The starting design is a 78-residue minibinder that lays two helices against an EthD domain-containing protein. All structures and outcomes described here are computed rather than measured, so each effect on binding is a prediction.

Target sequence: MPDPKGLLLVTMEPPASLEDEFNDWYDTEHAPQRRALPGFESASRWVCLAGWPRWLALYDMTSPAAVDTPEYRAVSGSNGTPWSRRVLPRTVGRERVVARQIAPGSATARPVAEVARLVAARYPGQPGPGAVAALVERAGTLPGLLQLRAFATLGADETWVLADYARPLPQDRAVEAFAALGEGGATTLNLYAPYRRGPAA

Starting design: MSDDFEFAQREFNKKRRKIRRKLLKALRKLAKKKRDGGASDDDAEELARKVNKFERKLHRMRAEMREKARSDDGDLEF

A model of the two together, with the target as the first chain:
């Protein structure tokens, strides 16, 4: 059996006065460094419309082991660049999740250009495929569902769900549809729009 | 980055998650009330006040943490 795909999910929020520098740092140094690492298949950034913190970065990986390489260690933690060491301590709401993809096993991130909204939700427990299938059905009652993926967090009894939608979502309907996974009630339920800063021309 | 600030961030995140869970429960109940046609009754108004209370508490917590981060954004040790 091939190893499951991995996910690195990172949230944070800079002070408002540093948000332009934070985004410059992320777009020109931080995300490209990660995207160039062995085992990193994609990188995308998202801005929170409902929930907190304001910024989410998602990295699809060939497996969760992609964060255990010498190359990853060389650009992470105490080995961060001077710019990273300037920016990161000023952020709040930092969470870092490494997870394995559990459903659908071979699915990849949808191209960001296809996505109008992303729901990201966290649940206690790691329930079986029936619970995920039931959530897919509820998510499908909202128009524009492109894909729902589920991930088991490494080192915690916890599941993350990422659901891509081609159309804007009403927040109250999203809260209702994603309220639970199996017996577990959501402990995080955030709504995002894609963030992409192209070259100024 | 300071070990004290990282500890404060972990404790902040744990506390925020607890309040967020309560907020999500209240939002779910309020959405059900609106769907069932009772959005203006006393129970729906109480749920809306509870939602606002949790949102204000989360807002205050975030502001406090941002101020602490700003106060600690001096020199990093290398």
């Amino acid at each position: 059996m091939p190893d499951p795909k991995g996910l690195l999910l990172v949230t944070m929020e800079p002070p408002a006065s540093l948000e332009d520098e934070f985004n410059d740092w992320y777009d020109t140094e931080h995300a490209p460094q990660r995207r160039a690492l062995p085992g990193f298949e994609s990188a995308s950034r998202w801005v929170c419309l409902a929930g907190w913190p304001r910024w989410l970065a998602l990295y699809d990986m060939t497996s969760p082991a992609a964060v255990d390489t010498p190359e990853y260690r060389a650009v992470s933690g105490s080995n961060g660049t001077p710019w990273s060491r300037r920016v990161l301590p000023r952020t709040v709401g930092r969470e870092r999740v490494v997870a394995r993809q559990i459903a659908p096993g071979s699915a990849t991130a949808r191209p960001v250009a296809e996505v109008a909204r992303l729901v990201a939700a966290r649940y206690p427990g790691q329930p079986g495929p029936g619970a995920v299938a039931a959530l897919v059905e509820r998510a499908g009652t909202l128009p524009g569902l492109l894909q729902l993926r589920a991930f088991a967090t490494l080192g915690a009894d916890e599941t993350w769900v990422l659901a891509d939608y081609a159309r804007p979502l009403p927040q109250d309907r999203a809260v209702e549809a994603f309220a639970a996974l199996g017996e577990g009630g959501a402990t995080t339920l955030n709504l995002y729009a894609p963030y992409r800063r192209g070259p100024a021309a | 980055m300071s070990d004290d600030f990282e500890f404060a961030q972990r404790e902040f995140n744990k506390k925020r998650r607890k309040i967020r869970r309560k907020l999500l429960k209240a939002l779910r109940k309020l959405a059900k009330k609106k769907r069932d046609g009772g959005a203006s009754d006393d129970d729906a108004e109480e749920l809306a006040r509870k939602v606002n209370k949790f949102e204000r508490k989360l807002h205050r917590m975030r502001a406090e943490m941002r101020e602490k981060a700003r106060s600690d954004d001096g020199d990093l040790e290398f």

The binder's first helix supplies most of the interface. Its Gln9, Asn13 and Arg20 hydrogen-bond to the target's backbone, while Glu6, Arg16, Arg17 and Arg35 form salt bridges. Its Phe12 rests on the target's Trp52, and Leu24 on the target's Ala186, Thr188 and Leu189. The second helix meets the target at Glu13, Trp52, Arg90 and Val92. Each swap is made in the working design, the best so far, and judged against it.

In the model, Arg21Lys looks neutral for binding. The arginine, on the first helix, grazes the target's Ala186 and Thr187. Lysine keeps the charge and settles against Thr187, and the binder's Arg20 gains a hydrogen bond to the target's Asn190. These additions bring no clear benefit, so the arginine stays.

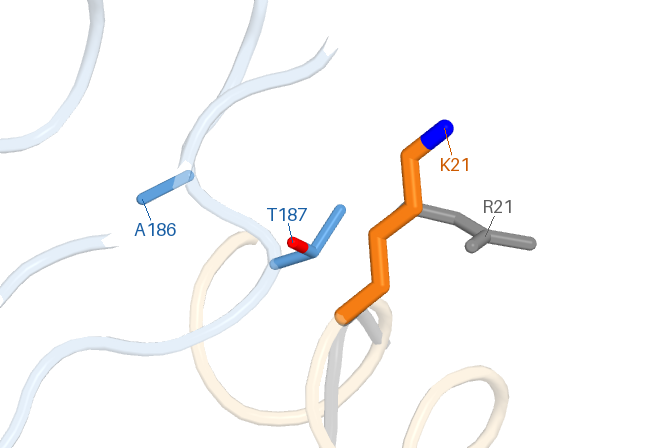
Arg21Lys beside the target's Ala186 and Thr187, with the old side chain gray, the new one orange and target residues blue. The close-ups each come from a single predicted structure, whose polar contacts are dashed; the text counts only contacts that most of the models share.

Introduced into the working design, Asn13Asp produces a predicted loss in binding. The asparagine, also on the first helix, hydrogen-bonds to the backbone of the target's Arg94, whereas the variant cannot be placed with confidence. Aspartate is similar in size but lacks the amide donor and brings a negative charge near the target's Glu95. Either could explain the loss.

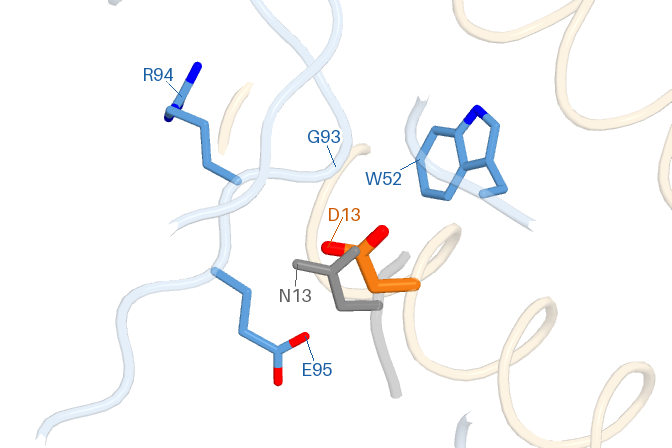
Asn13Asp with the target's Trp52, Gly93, Arg94 and Glu95.

According to the prediction, Met1Tyr binds much as the working design does. The terminal methionine lies on the target's Pro89, and the tyrosine covers Leu88 as well. Extra contact from a potentially mobile chain end seems to be worth little, and the swap is not kept.

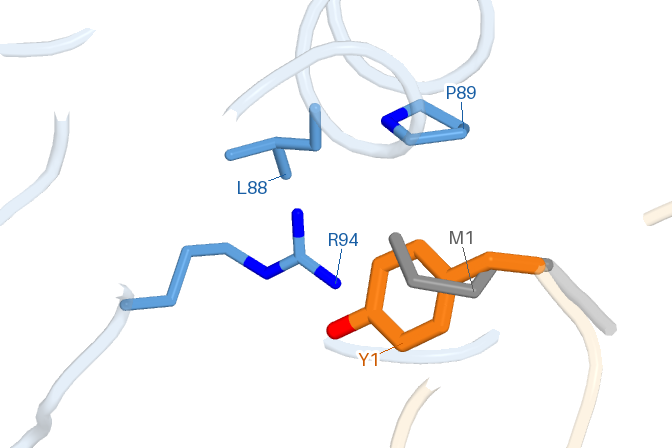
Met1Tyr with the target's Leu88, Pro89 and Arg94.

With Leu27Phe, computed affinity decreases. The leucine, on the first helix, only brushes the target's Val175, and the variant has no reliable placement. A bulky, rigid ring may fit poorly here, although so light an original contact does little to explain the result.

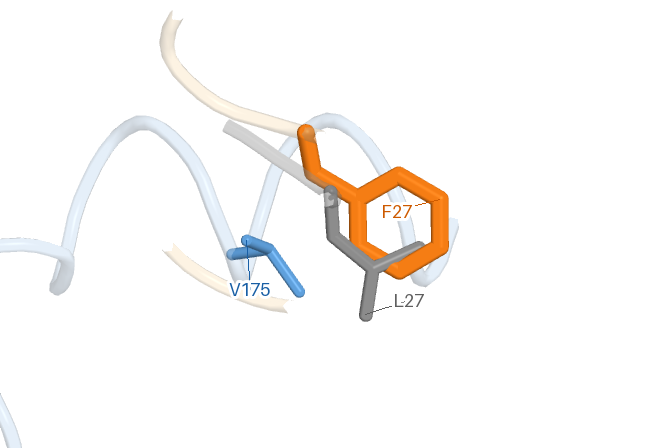
Leu27Phe near the target's Val175, with the variant laid onto the earlier design's pose.

Phe5Thr is expected to make little difference to binding. Near the start of the first helix, the phenylalanine skims the target's Pro89, Thr91 and Arg94, while threonine skims only Arg94. The ring apparently contributes little, but removing it gains nothing, and it remains.

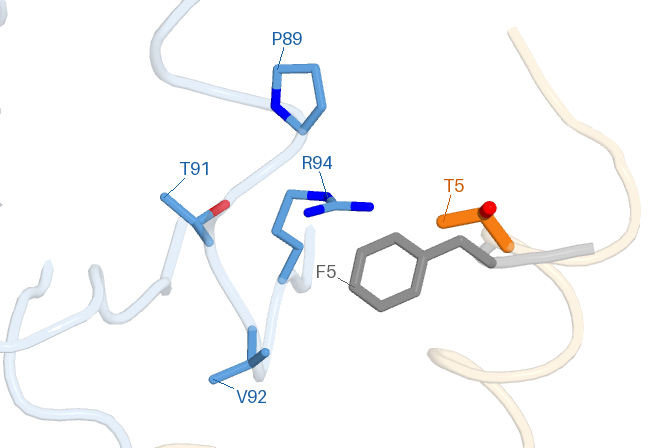
Phe5Thr with the target's Pro89, Thr91, Val92 and Arg94.

Leu27Ile looks like a step backward in the prediction. The leucine's light touch on the target's Val175 again gives way to an uncertain binding mode. Isoleucine has the same volume as leucine, so bulk alone cannot account for both swaps here. The position may instead need leucine's particular shape or its strong preference for helices.

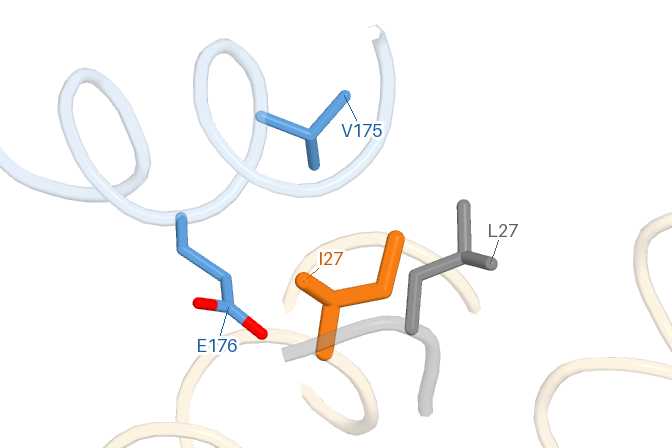
Leu27Ile with the target's Val175 and Glu176.

Placed in the working design, Arg66Met yields a predicted gain in binding. The arginine, on the second helix, forms a salt bridge with the target's Glu13. Methionine gives this up and packs against Glu13, Pro15 and Val92. The patch offers considerable nonpolar surface, which a flexible hydrophobic chain probably uses better than a charged one. Met66 is carried forward.

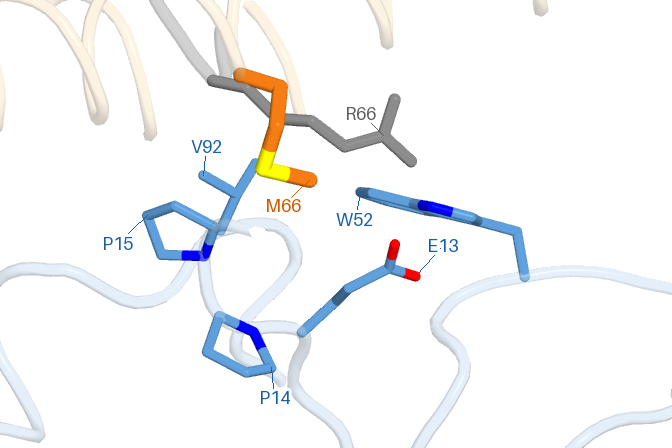
Arg66Met with the target's Glu13, Pro14, Pro15, Trp52 and Val92.

The Ala31Leu variant is predicted to bind far better than the working design. The alanine, on the first helix, scarcely reaches the target's Glu176, whereas leucine lies against Asp172, Val175 and Glu176 of a target helix. It appears to fill a gap, meeting the valine and the carbon portions of the acidic residues. Farther away, the binder's Arg16 gains a hydrogen bond to the backbone of the target's Gly93. Leu31 joins Met66 in the working design.

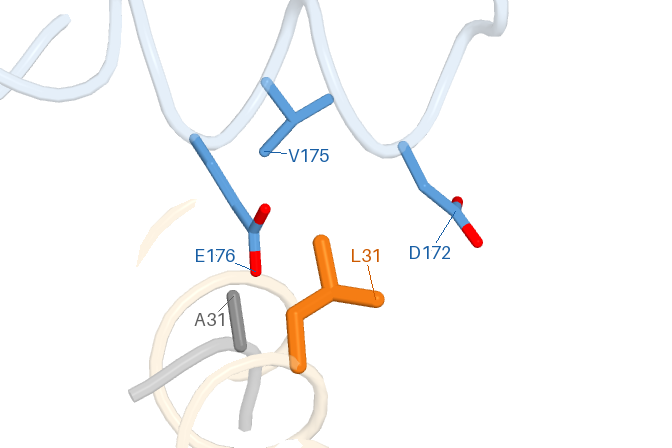
Ala31Leu with the target's Asp172, Val175 and Glu176.

Modelled affinity falls with Arg35Leu. One helical turn beyond Leu31, the arginine forms a salt bridge with the target's Glu176, which the shorter, uncharged leucine hardly touches. A charge pair is thus lost with no packing in exchange, the likely reason for the decline. Arg35 is retained.

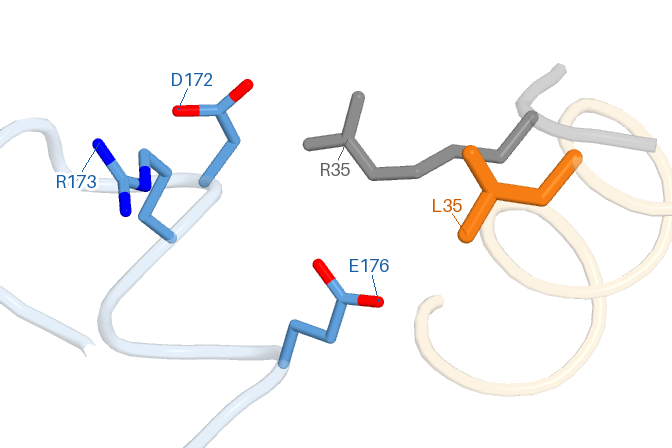
Arg35Leu with the target's Asp172, Arg173 and Glu176.

By the calculation, Gln9Asn is of little consequence for binding. The glutamine, on the first helix, hydrogen-bonds to the target's backbone at Thr91 and Gly93 and packs on Val92. The shorter asparagine bonds to the backbone at Gly93 and Arg94 instead. This loop seems able to accept either amide, and the glutamine stays.

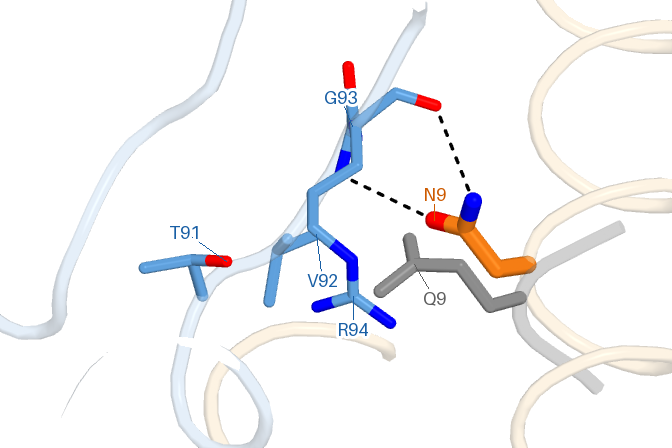
Gln9Asn with the target's Thr91, Val92, Gly93 and Arg94.

Phe78Glu appears to leave predicted binding where it was. In the working design, the binder's C-terminal phenylalanine rests on the target's Leu88 and Arg94. Glutamate makes no lasting contact, even though its charge could in principle pair with that arginine. The swap is not adopted.

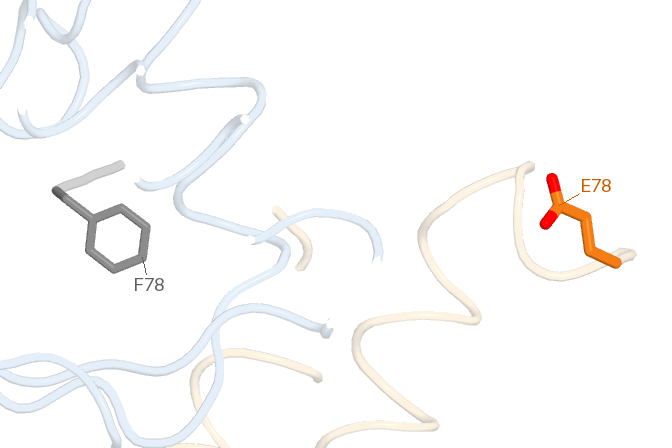
Phe78Glu, with the old binder laid onto the new pose and no target residue close enough to draw.

Introducing Phe78Thr produces no net change in computed binding. The small polar side chain likewise loses the packing on the target's Leu88 and Arg94, while the binder's Asn13 picks up contact with the target's Gly93. The terminal ring seems dispensable, but the working design is unchanged.

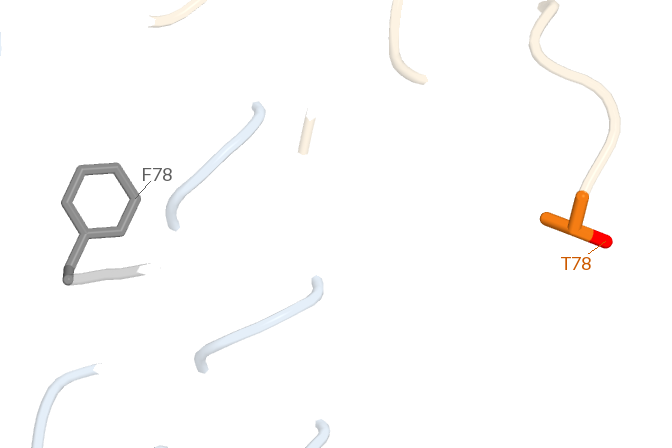
Phe78Thr, with the old binder laid onto the new pose and no target residue near enough to show.

According to the model, Phe78Tyr binds about as well as the working design. Tyrosine preserves the ring yet holds no stable contact with the target. Since acidic, small polar and aromatic replacements all fare alike, the tail probably adds little to the interface. Phe78 remains.

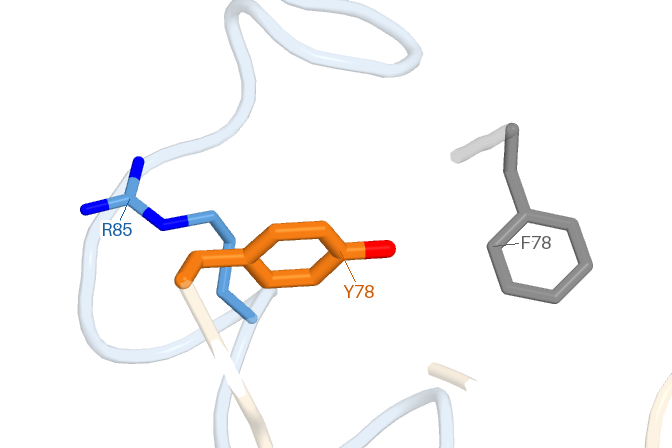
Phe78Tyr near the target's Arg85, with the old binder laid onto the new pose.

With Asp36Ala, predicted affinity is maintained. Neither residue at this first-helix position engages the target consistently. Removing the charge and adding a good helix former has no evident effect, and the swap is set aside.

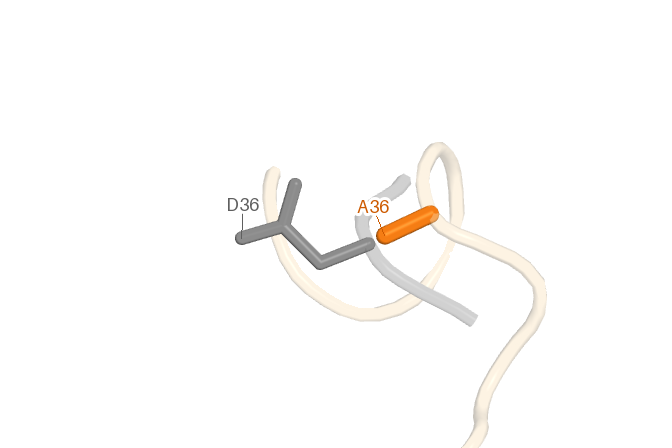
Asp36Ala, with no target residue close enough to draw.

The calculation marks Arg28Ala as a gain for binding. The arginine, on the first helix, packs on the target's Ala179, while alanine only grazes Val175 and Ala179, so added contact is not the explanation. Removing a long, charged chain that has no salt-bridge partner on the target may lower the cost of bringing the helices together. Ala28 enters the working design.

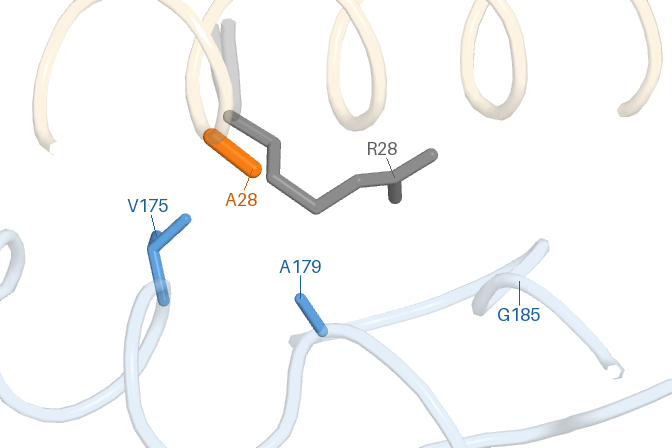
Arg28Ala with the target's Val175, Ala179 and Gly185.

Arg62Phe looks like a large setback for predicted binding. The arginine, on the second helix, packs against the target's Trp52, and with phenylalanine the model finds no convincing arrangement of the complex. Arginine can lay its flexible chain and flat, charged tip along a tryptophan, which a rigid ring may be unable to reproduce here. Arg62 is kept.

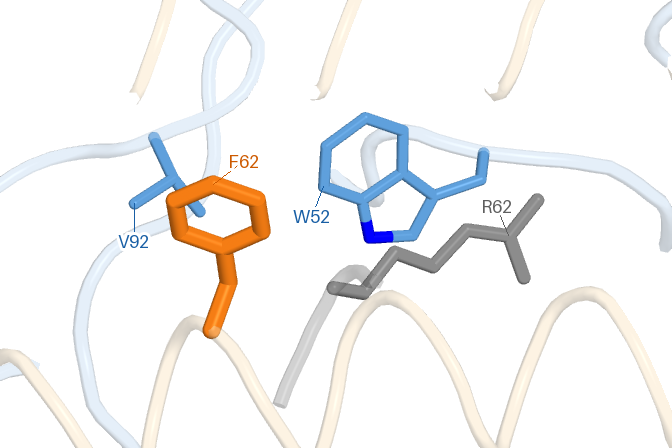
Arg62Phe with the target's Trp52 and Val92.

The best design overall is Arg28Ala/Ala31Leu/Arg66Met. It is predicted to bind far better than the starting design, and its interface is modelled with confidence.

Final design: MSDDFEFAQREFNKKRRKIRRKLLKALAKLLKKKRDGGASDDDAEELARKVNKFERKLHRMRAEMMEKARSDDGDLEF

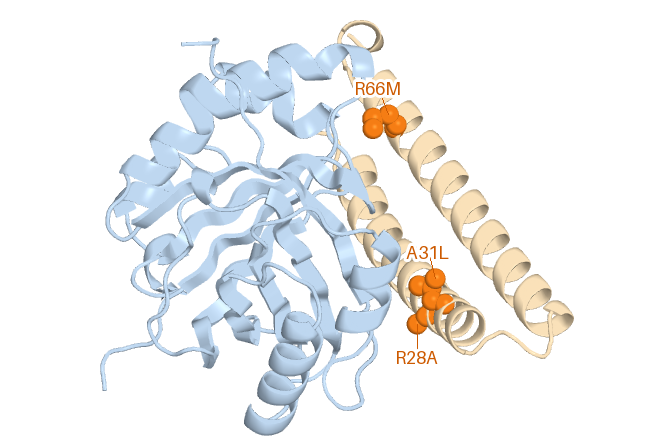
The final complex, with the target pale blue, the binder pale orange and the side chains that differ from the start as orange spheres.

Against this target, the predictions favor a polar core of contacts flanked by well-fitted nonpolar side chains. The target's backbone from Thr91 to Arg94 is served by amides, with glutamine or asparagine at binder position 9 and asparagine at 13. The target's Trp52 is covered by the binder's Phe12, Arg16 and Arg62. The binder's Glu6, Arg17, Arg20, Leu24 and Met65 also hold their contacts in the final model, although none is tested by a swap.

Along the target helix from Asp172 to Ala179, the predictions favor leucines at binder positions 27 and 31, a small residue at 28, and an arginine at 35 to pair with the target's Glu176. At binder position 66, they prefer methionine packing to a salt bridge. The choices to avoid are aspartate at 13, phenylalanine or isoleucine at 27, leucine at 35 and, above all, phenylalanine at 62. The swaps tried at the binder's ends and at positions 21 and 36 offer little predicted return.